# A nanobody against alkylmercury lyase

A lone cysteine, set between an aspartate and a proline in the loop ahead of a helix, marks this site on alkylmercury lyase from Actinomycetes. The binder is a nanobody (VHH) with three variable loops, CDR1 to CDR3. All structures and outcomes here are computed predictions, and none has been verified by measurement.

Target sequence: MELRVLAVPDCPNLPLLLHRLRRALPEALAGDVVVDTVRNEAQAARLGMHGSPTLLVDGRDPFAPSGDTPTGLASRTYRGADGHAEGAPSVAQLVDAVRSPRGGRTTAPPP

Starting nanobody: EVQLLESGGGEVQPGGSLRLSCAASGFLFSTSIMSWYRQAPGKQREWVSIINSDGRTLYAESVKGRFTISRDNAKNTLYLQMSSLRAEDTAVYYCARFEVRLGRSDLRNLFPYWGQGTLVTVKP

Modelled complex:
């Protein structure tokens, strides 16, 4: 499983996303996350960033908005089950996106 | 050597206020993202607030509107002004320095340096 986090420079929500991701990941995956800075619209389009920050699991955004939303540098909001908008997914949302029941079905590469 | 020393904790009545301080040394404080965390008895350490190098702030929903993070780069000091304190705010409060390298990162090392903590107790 490849984990990559995309953010604009000095993104205030990057620390929040990475903190929650650390809590969501099994120990074996915590040391193998790639963090990239995205500085312009061309990079956002090429890398699939639909706002900062974005998590990619095996190159796919598990929180992707409906298919017509463009990539870009804007701040991204995430909504939890309670409807609150935040700058990063909840720990529970990240667990669902990366943990083995879900990761094994949707994001696990072959060993 | 990176050192972080929290102070200002104590016992307070509900609705009261405290100001926590964190004295920092051994790194370039003015360019660092700094954070407060807390750990209540029997619970996991939880994020409270973050302040980035240009002064932009984020707060956990449970403290928003009651806590204010700030920094004094001339004194290498991080602050947490707490008001309207509640029993659920009882915890050891930790100052932390955020650290991530671009490229391959180890999320276990995002906050490689923590202070010893300062205890805040909100009594009934």
């Amino acid at each position: 499983m490849e984990l990559r986090v995309l953010a604009v420079p000095d993104c205030p929500n990057l620390p929040l996303l990475l903190h929650r991701l650390r809590r969501a990941l099994p120990e074996a995956l915590a040391g193998d996350v790639v963090v990239d800075t995205v500085r312009n619209e061309a990079q956002a389009a090429r890398l699939g960033m639909h706002g900062s920050p974005t998590l990619l699991v095996d190159g796919r955004d598990p929180f992707a908005p409906s298919g017509d939303t463009p990539t870009g540098l804007a701040s991204r909001t995430y909504r939890g089950a309670d409807g609150h908008a935040e700058g990063a997914p909840s720990v529970a949302q990240l667990v669902d996106a990366v943990r083995s029941p879900r990761g094994g079905r949707t994001t696990a590469p072959p060993p | 050597e990176v050192q972080l020393l929290e102070s200002g904790g104590g016992e307070v009545q509900p609705g009261g206020s405290l100001r926590l301080s964190c004295a920092a040394s051994g790194f370039l404080f003015s360019t660092s993202i700094m954070s407060w965390y807390r750990q209540a008895p029997g619970k996991q350490r939880e994020w409270v607030s973050i302040i980035n190098s240009d002064g932009r702030t984020l707060y956990a929903e449970s403290v928003k509107g009651r806590f204010t993070i700030s920094r004094d780069n001339a004194k290498n000091t991080l602050y947490l002004q707490m008001s309207s304190l509640r029993a659920e705010d009882t915890a050891v409060y930790y100052c932390a320095r955020f650290e991530v390298r671009l490229g391959r990162s180890d999320l276990r090392n995002l906050f490689p340096y923590w202070g010893q903590g300062t205890l805040v107790t909100v009594k009934p």

Numbering is sequential along each chain and follows no antibody scheme. Each variant makes one substitution in the template, meaning the best design so far, and is compared with it.

## The CDR3 and CDR2 loops

If G103H is engineered into CDR3, the target is predicted to find the binder much the same partner. Neither form can be placed reliably on the target, so contacts cannot explain why a ring is tolerated in place of flexible glycine. The starting design remains the template.

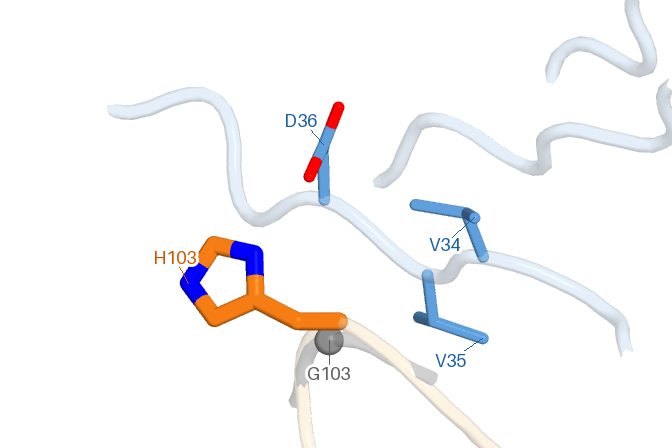
G103H near target V34, V35 and D36, with the old residue gray, the new side chain orange and target residues blue. Each close-up shows one of several predicted models, with close polar atoms joined by dashes; the text counts only contacts that most of the models share.

Variant R108K, also in CDR3, has lower predicted affinity than the template. Lysine keeps the positive charge but offers fewer hydrogen-bond donors than arginine. With no dependable pose for either form, it is unclear whether that matters.

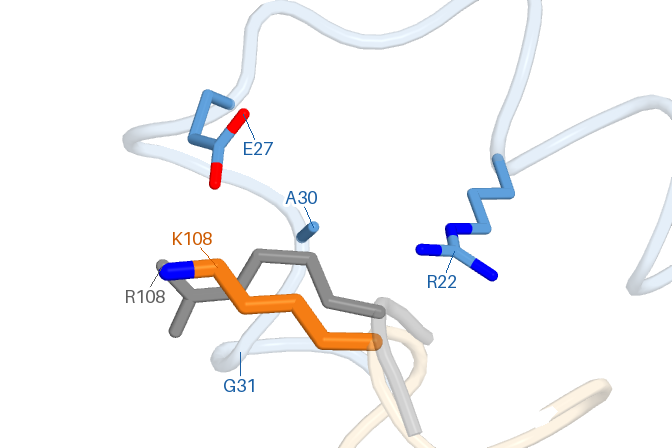
R108K with target R22, E27, A30 and G31.

Binding with I50D, in CDR2, is expected to worsen. Both placements are uncertain, though exchanging a hydrophobic side chain for a carboxylate is generally costly wherever water is excluded.

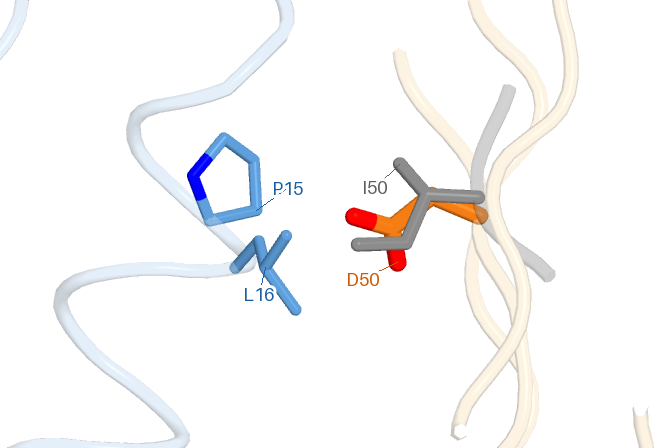
I50D beside target P15 and L16.

The L107E form of the binder is modelled to grip the target less tightly. This puts a negative charge where CDR3 has a leucine. Lost hydrophobic packing is a possible cause, but neither form docks convincingly enough to show it.

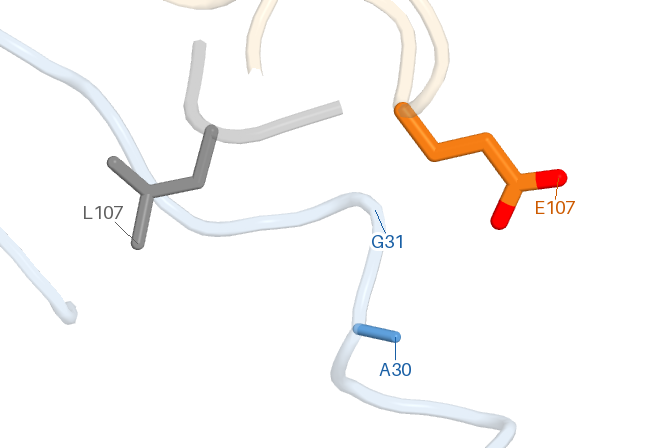
L107E near target A30 and G31, with the old binder laid onto the new pose.

With S53R in CDR2, the binder likely ranks alongside the template. A small hydroxyl side chain becomes a long, positive one, yet the binding mode stays unresolved and the substitution is not kept.

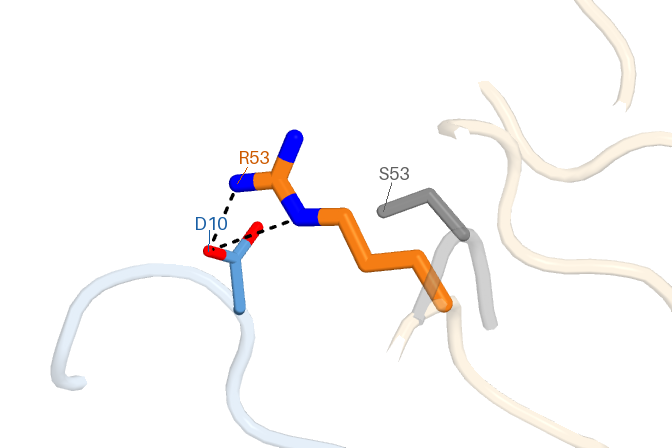
S53R with target D10.

When N52H is tried next door, computed binding drops. Histidine is bulkier than asparagine and presents its hydrogen-bonding atoms differently, which may fit this part of CDR2 less well. There are no trustworthy contacts to check that against.

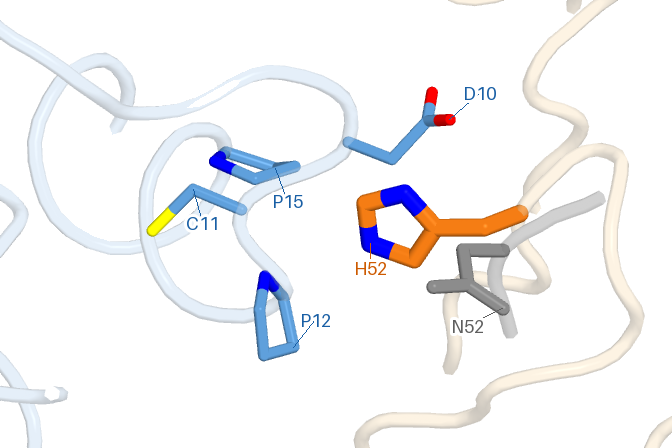
N52H with target D10, C11, P12 and P15.

Engineering S53T into CDR2 should leave the target with an equally good partner, according to the model. Threonine keeps the hydroxyl and adds a methyl group, and the pose remains uncertain. Like arginine, it offers no evident advantage over serine, so the template is still the starting design.

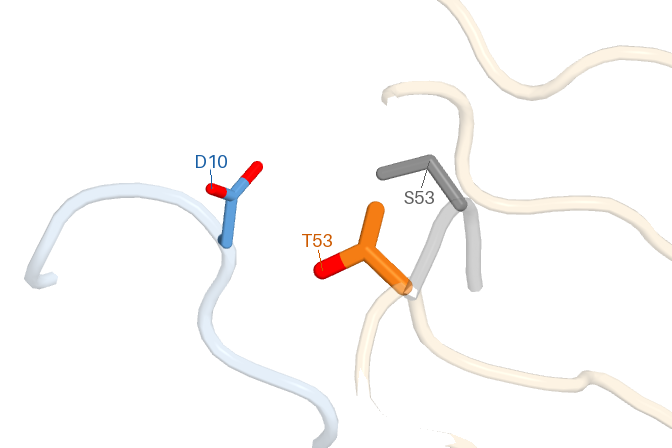
S53T with target D10.

## CDR3 and the target's strand and helix

Variant S105V, in CDR3, has higher predicted affinity and becomes the template. The serine form has no reliable placement, whereas the valine form settles into a defined one. Binder V105 rests against target V33 and V35, and its backbone hydrogen-bonds to that of V33.

Valine is hydrophobic and branched at its β-carbon, which favors an extended backbone. It plausibly helps CDR3 pair with the target's strand while covering nonpolar side chains that a hydroxyl would suit poorly.

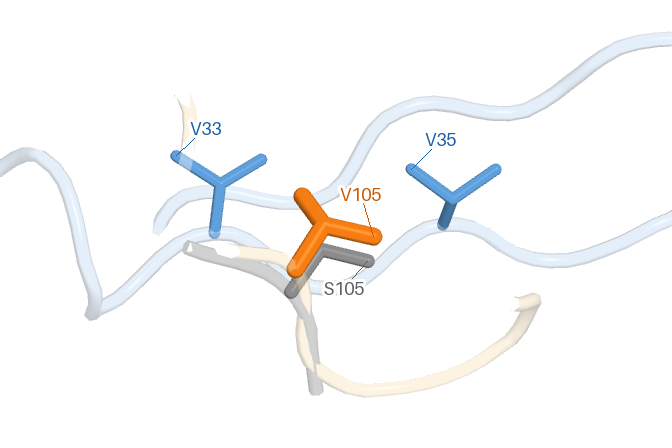
S105V beside target V33 and V35.

Predicted binding with F98L, near the start of CDR3, worsens. In the template, F98 lies against P15 and L18 of the target helix, and with leucine the pose becomes uncertain again. Hydrophobicity alone seems insufficient here, and the broad, flat ring may be needed to cover this patch.

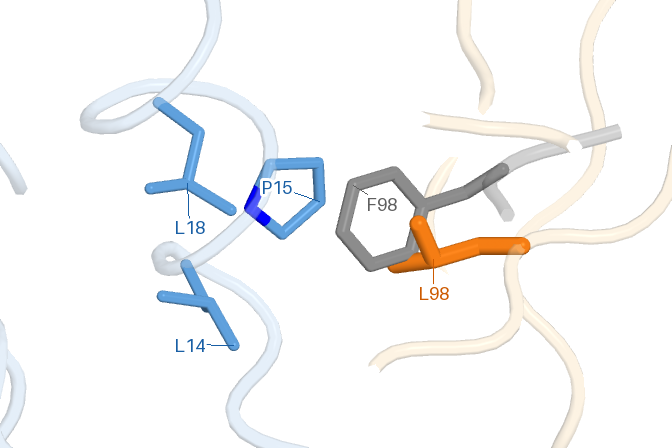
F98L with target L14, P15 and L18.

The R104Q form is predicted to hold the target about as tightly as the template. In CDR3, R104 forms a salt bridge with target D32, while glutamine instead hydrogen-bonds to the backbone of target G31. One polar contact apparently makes up for the other, or neither contributes much. Arginine stays.

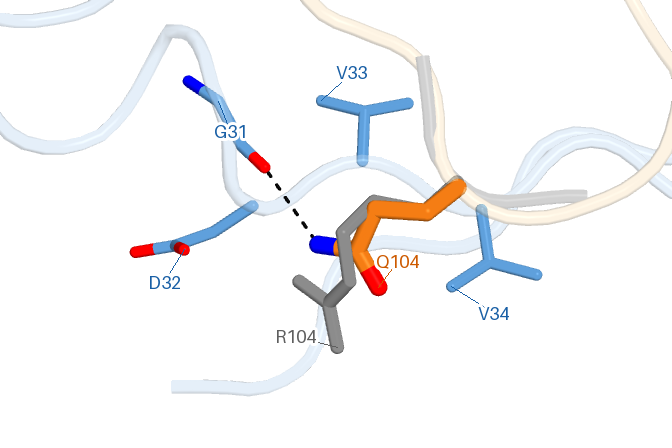
R104Q with target G31, D32, V33 and V34.

## Around both ends of the target helix

With L58I in CDR2, the binder likely ranks above the template, and the substitution is carried forward with S105V. Leucine contacts target N13, whereas isoleucine reaches both N13 and L16. Elsewhere, binder I50 gains contact with target P15 and binder R108 with target R22, while binder V100 loses target L18.

The two side chains have the same size but branch at different carbons. The gain may therefore reflect a closer fit at the start of the helix, together with a small resettling of the interface.

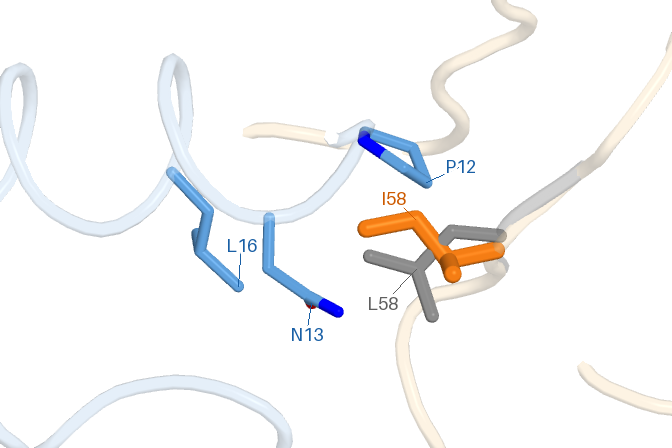
L58I with target P12, N13 and L16.

When I58Y is tried at the same position, modelled binding drops steeply. The fit of isoleucine against target N13 and L16 gives way to a complex with no dependable pose. Since leucine also docks here, the space probably suits a medium aliphatic side chain and cannot take a long phenolic ring.

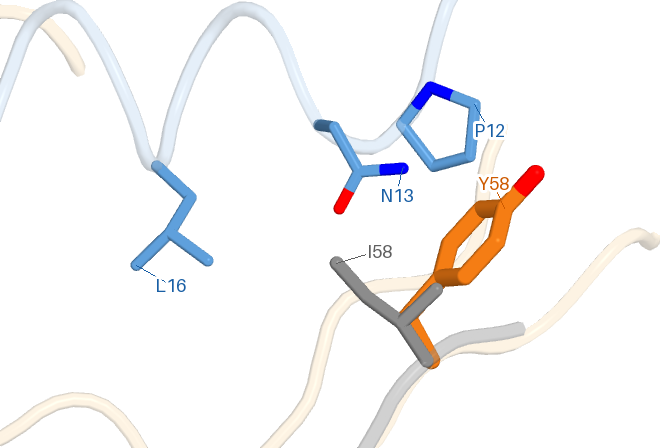
I58Y near target P12, N13 and L16, with the variant laid onto the earlier design's pose.

If R108K is built into the current template, the target is expected to find it an essentially unchanged partner. Arginine touches target R22 and A30 and forms a salt bridge with E27. Lysine preserves that bridge and lies against R22 and E27, so either cation seems adequate here.

The same CDR3 substitution is unfavorable in the starting design, a reminder that an outcome can depend on the rest of the binder. The template keeps arginine.

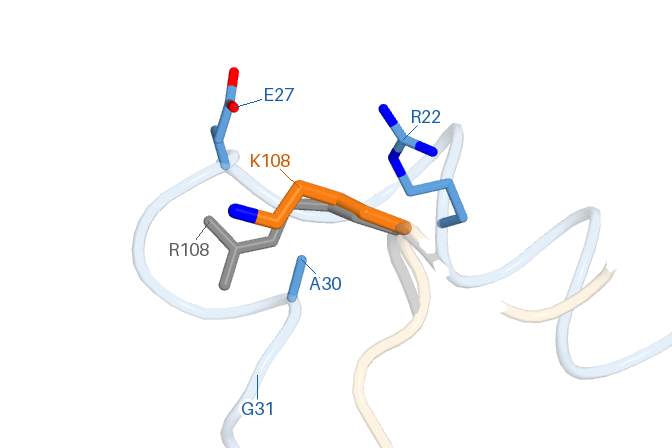
R108K with target R22, E27, A30 and G31.

Variant I33E, in CDR1, has far lower predicted affinity than the template. Binder I33 sits against target D10, and the glutamate form can no longer be placed with confidence. Bringing a carboxylate next to that aspartate probably adds repulsion while removing a compact packing surface.

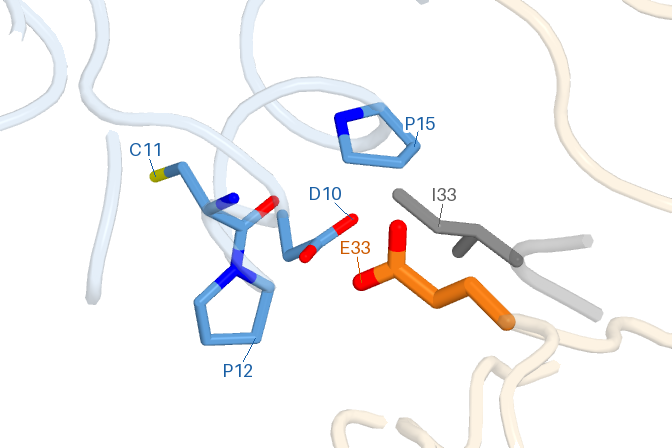
I33E with target D10, C11, P12 and P15.

## The middle of CDR3

Binding with L102N is predicted to improve, and this variant becomes the template. Leucine only grazes target V35 and T37, and asparagine makes no consistent target contact, so the contacts do not explain the gain. One possibility is that a polar residue common in turns suits this part of the loop better than a largely unused hydrophobic one.

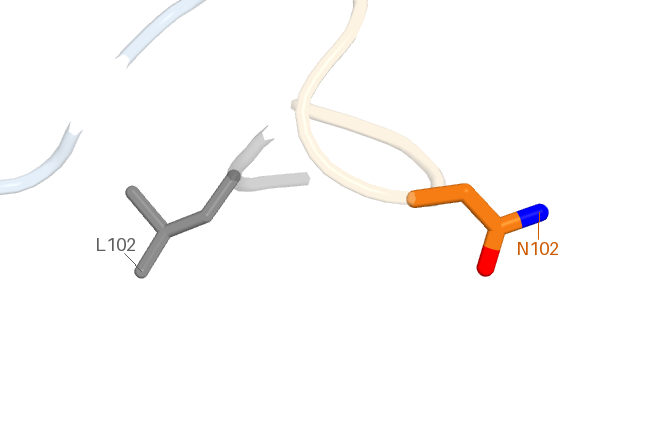
L102N with the old binder laid onto the new pose and no target residue close enough to draw.

The G103Q form grips the target about as tightly in the model. Glutamine retains the backbone hydrogen bond that glycine makes with target V35, and adds packing against V34 and a hydrogen bond to D36. Binder D106 also gains contact with target G31, and binder R108 with target E27.

These additions bring no clear benefit, perhaps because ordering a flexible polar side chain and stripping its water cost about as much as they return. Glycine is retained.

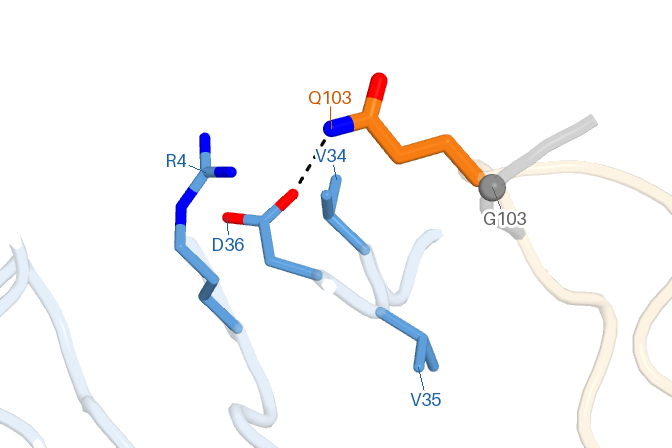
G103Q with target R4, V34, V35 and D36.

With R104Y, the binder likely ranks level with the template. Arginine now lies against target V34, while tyrosine covers both D32 and V34, and binder R108 gains a hydrogen bond to the backbone of target A30. Together with R104Q, this suggests that position 104 has no strong need for a positive charge. The substitution is not kept.

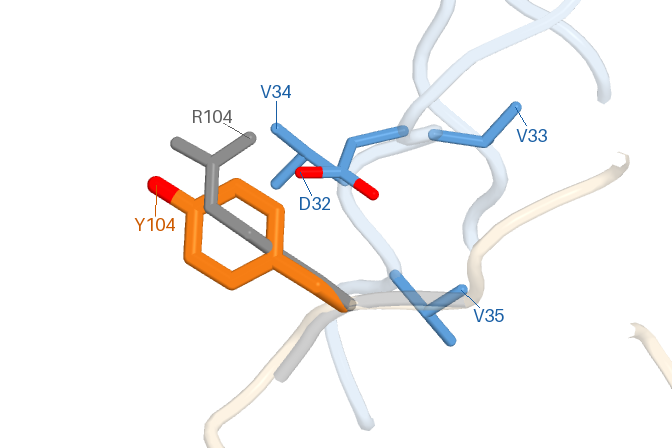
R104Y with target D32, V33, V34 and V35.

## The whole interface

The best design overall carries L58I, L102N and S105V. It is predicted to bind far better than the starting nanobody, and its interface is modelled with moderate confidence.

Final nanobody: EVQLLESGGGEVQPGGSLRLSCAASGFLFSTSIMSWYRQAPGKQREWVSIINSDGRTIYAESVKGRFTISRDNAKNTLYLQMSSLRAEDTAVYYCARFEVRNGRVDLRNLFPYWGQGTLVTVKP

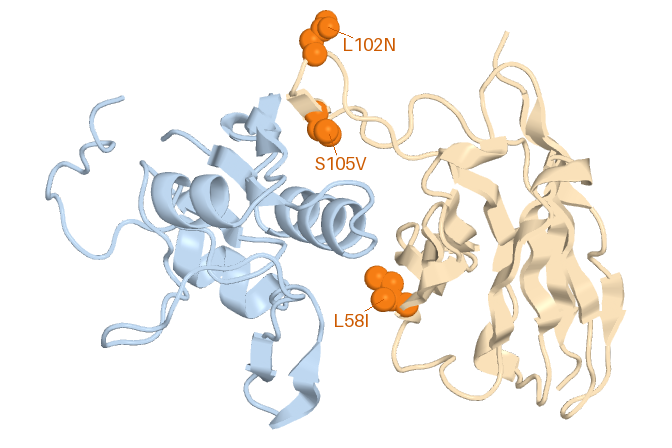
The final complex, with the target pale blue, the binder pale orange and the side chains that differ from the start as orange spheres.

The predictions favor a binder that covers the target helix with well-fitted hydrophobic side chains. Binder F98 meets target L14, P15 and L18, and does better as an aromatic ring than as leucine. Binder I50 covers target P12, P15 and L16, and binder L107 sits among target L18, L21, R22 and V33. Position 58 prefers isoleucine to leucine and fares much worse with tyrosine. Framework Y37 and W47 and CDR3 L110, none of them varied, add packing around target H19.

Along the target strand, the predictions favor backbone pairing, with binder G103, V105 and L107 bonded to target V35, V33 and G31 respectively. Valine suits position 105 better than serine, and asparagine suits position 102 better than leucine. Positions 103 and 104 tolerate quite different side chains without gain, and position 108 accepts arginine or lysine once V105 and I58 are present.

At the cysteine loop, the favored arrangement surrounds target D10 with packing from binder I33 and hydrogen bonds from binder N52 and S53. The predictions argue against histidine at 52, against a smaller side chain at 98 or a bulky ring at 58, and against acidic replacements for the binder's hydrophobic residues at 50, 107 and especially 33.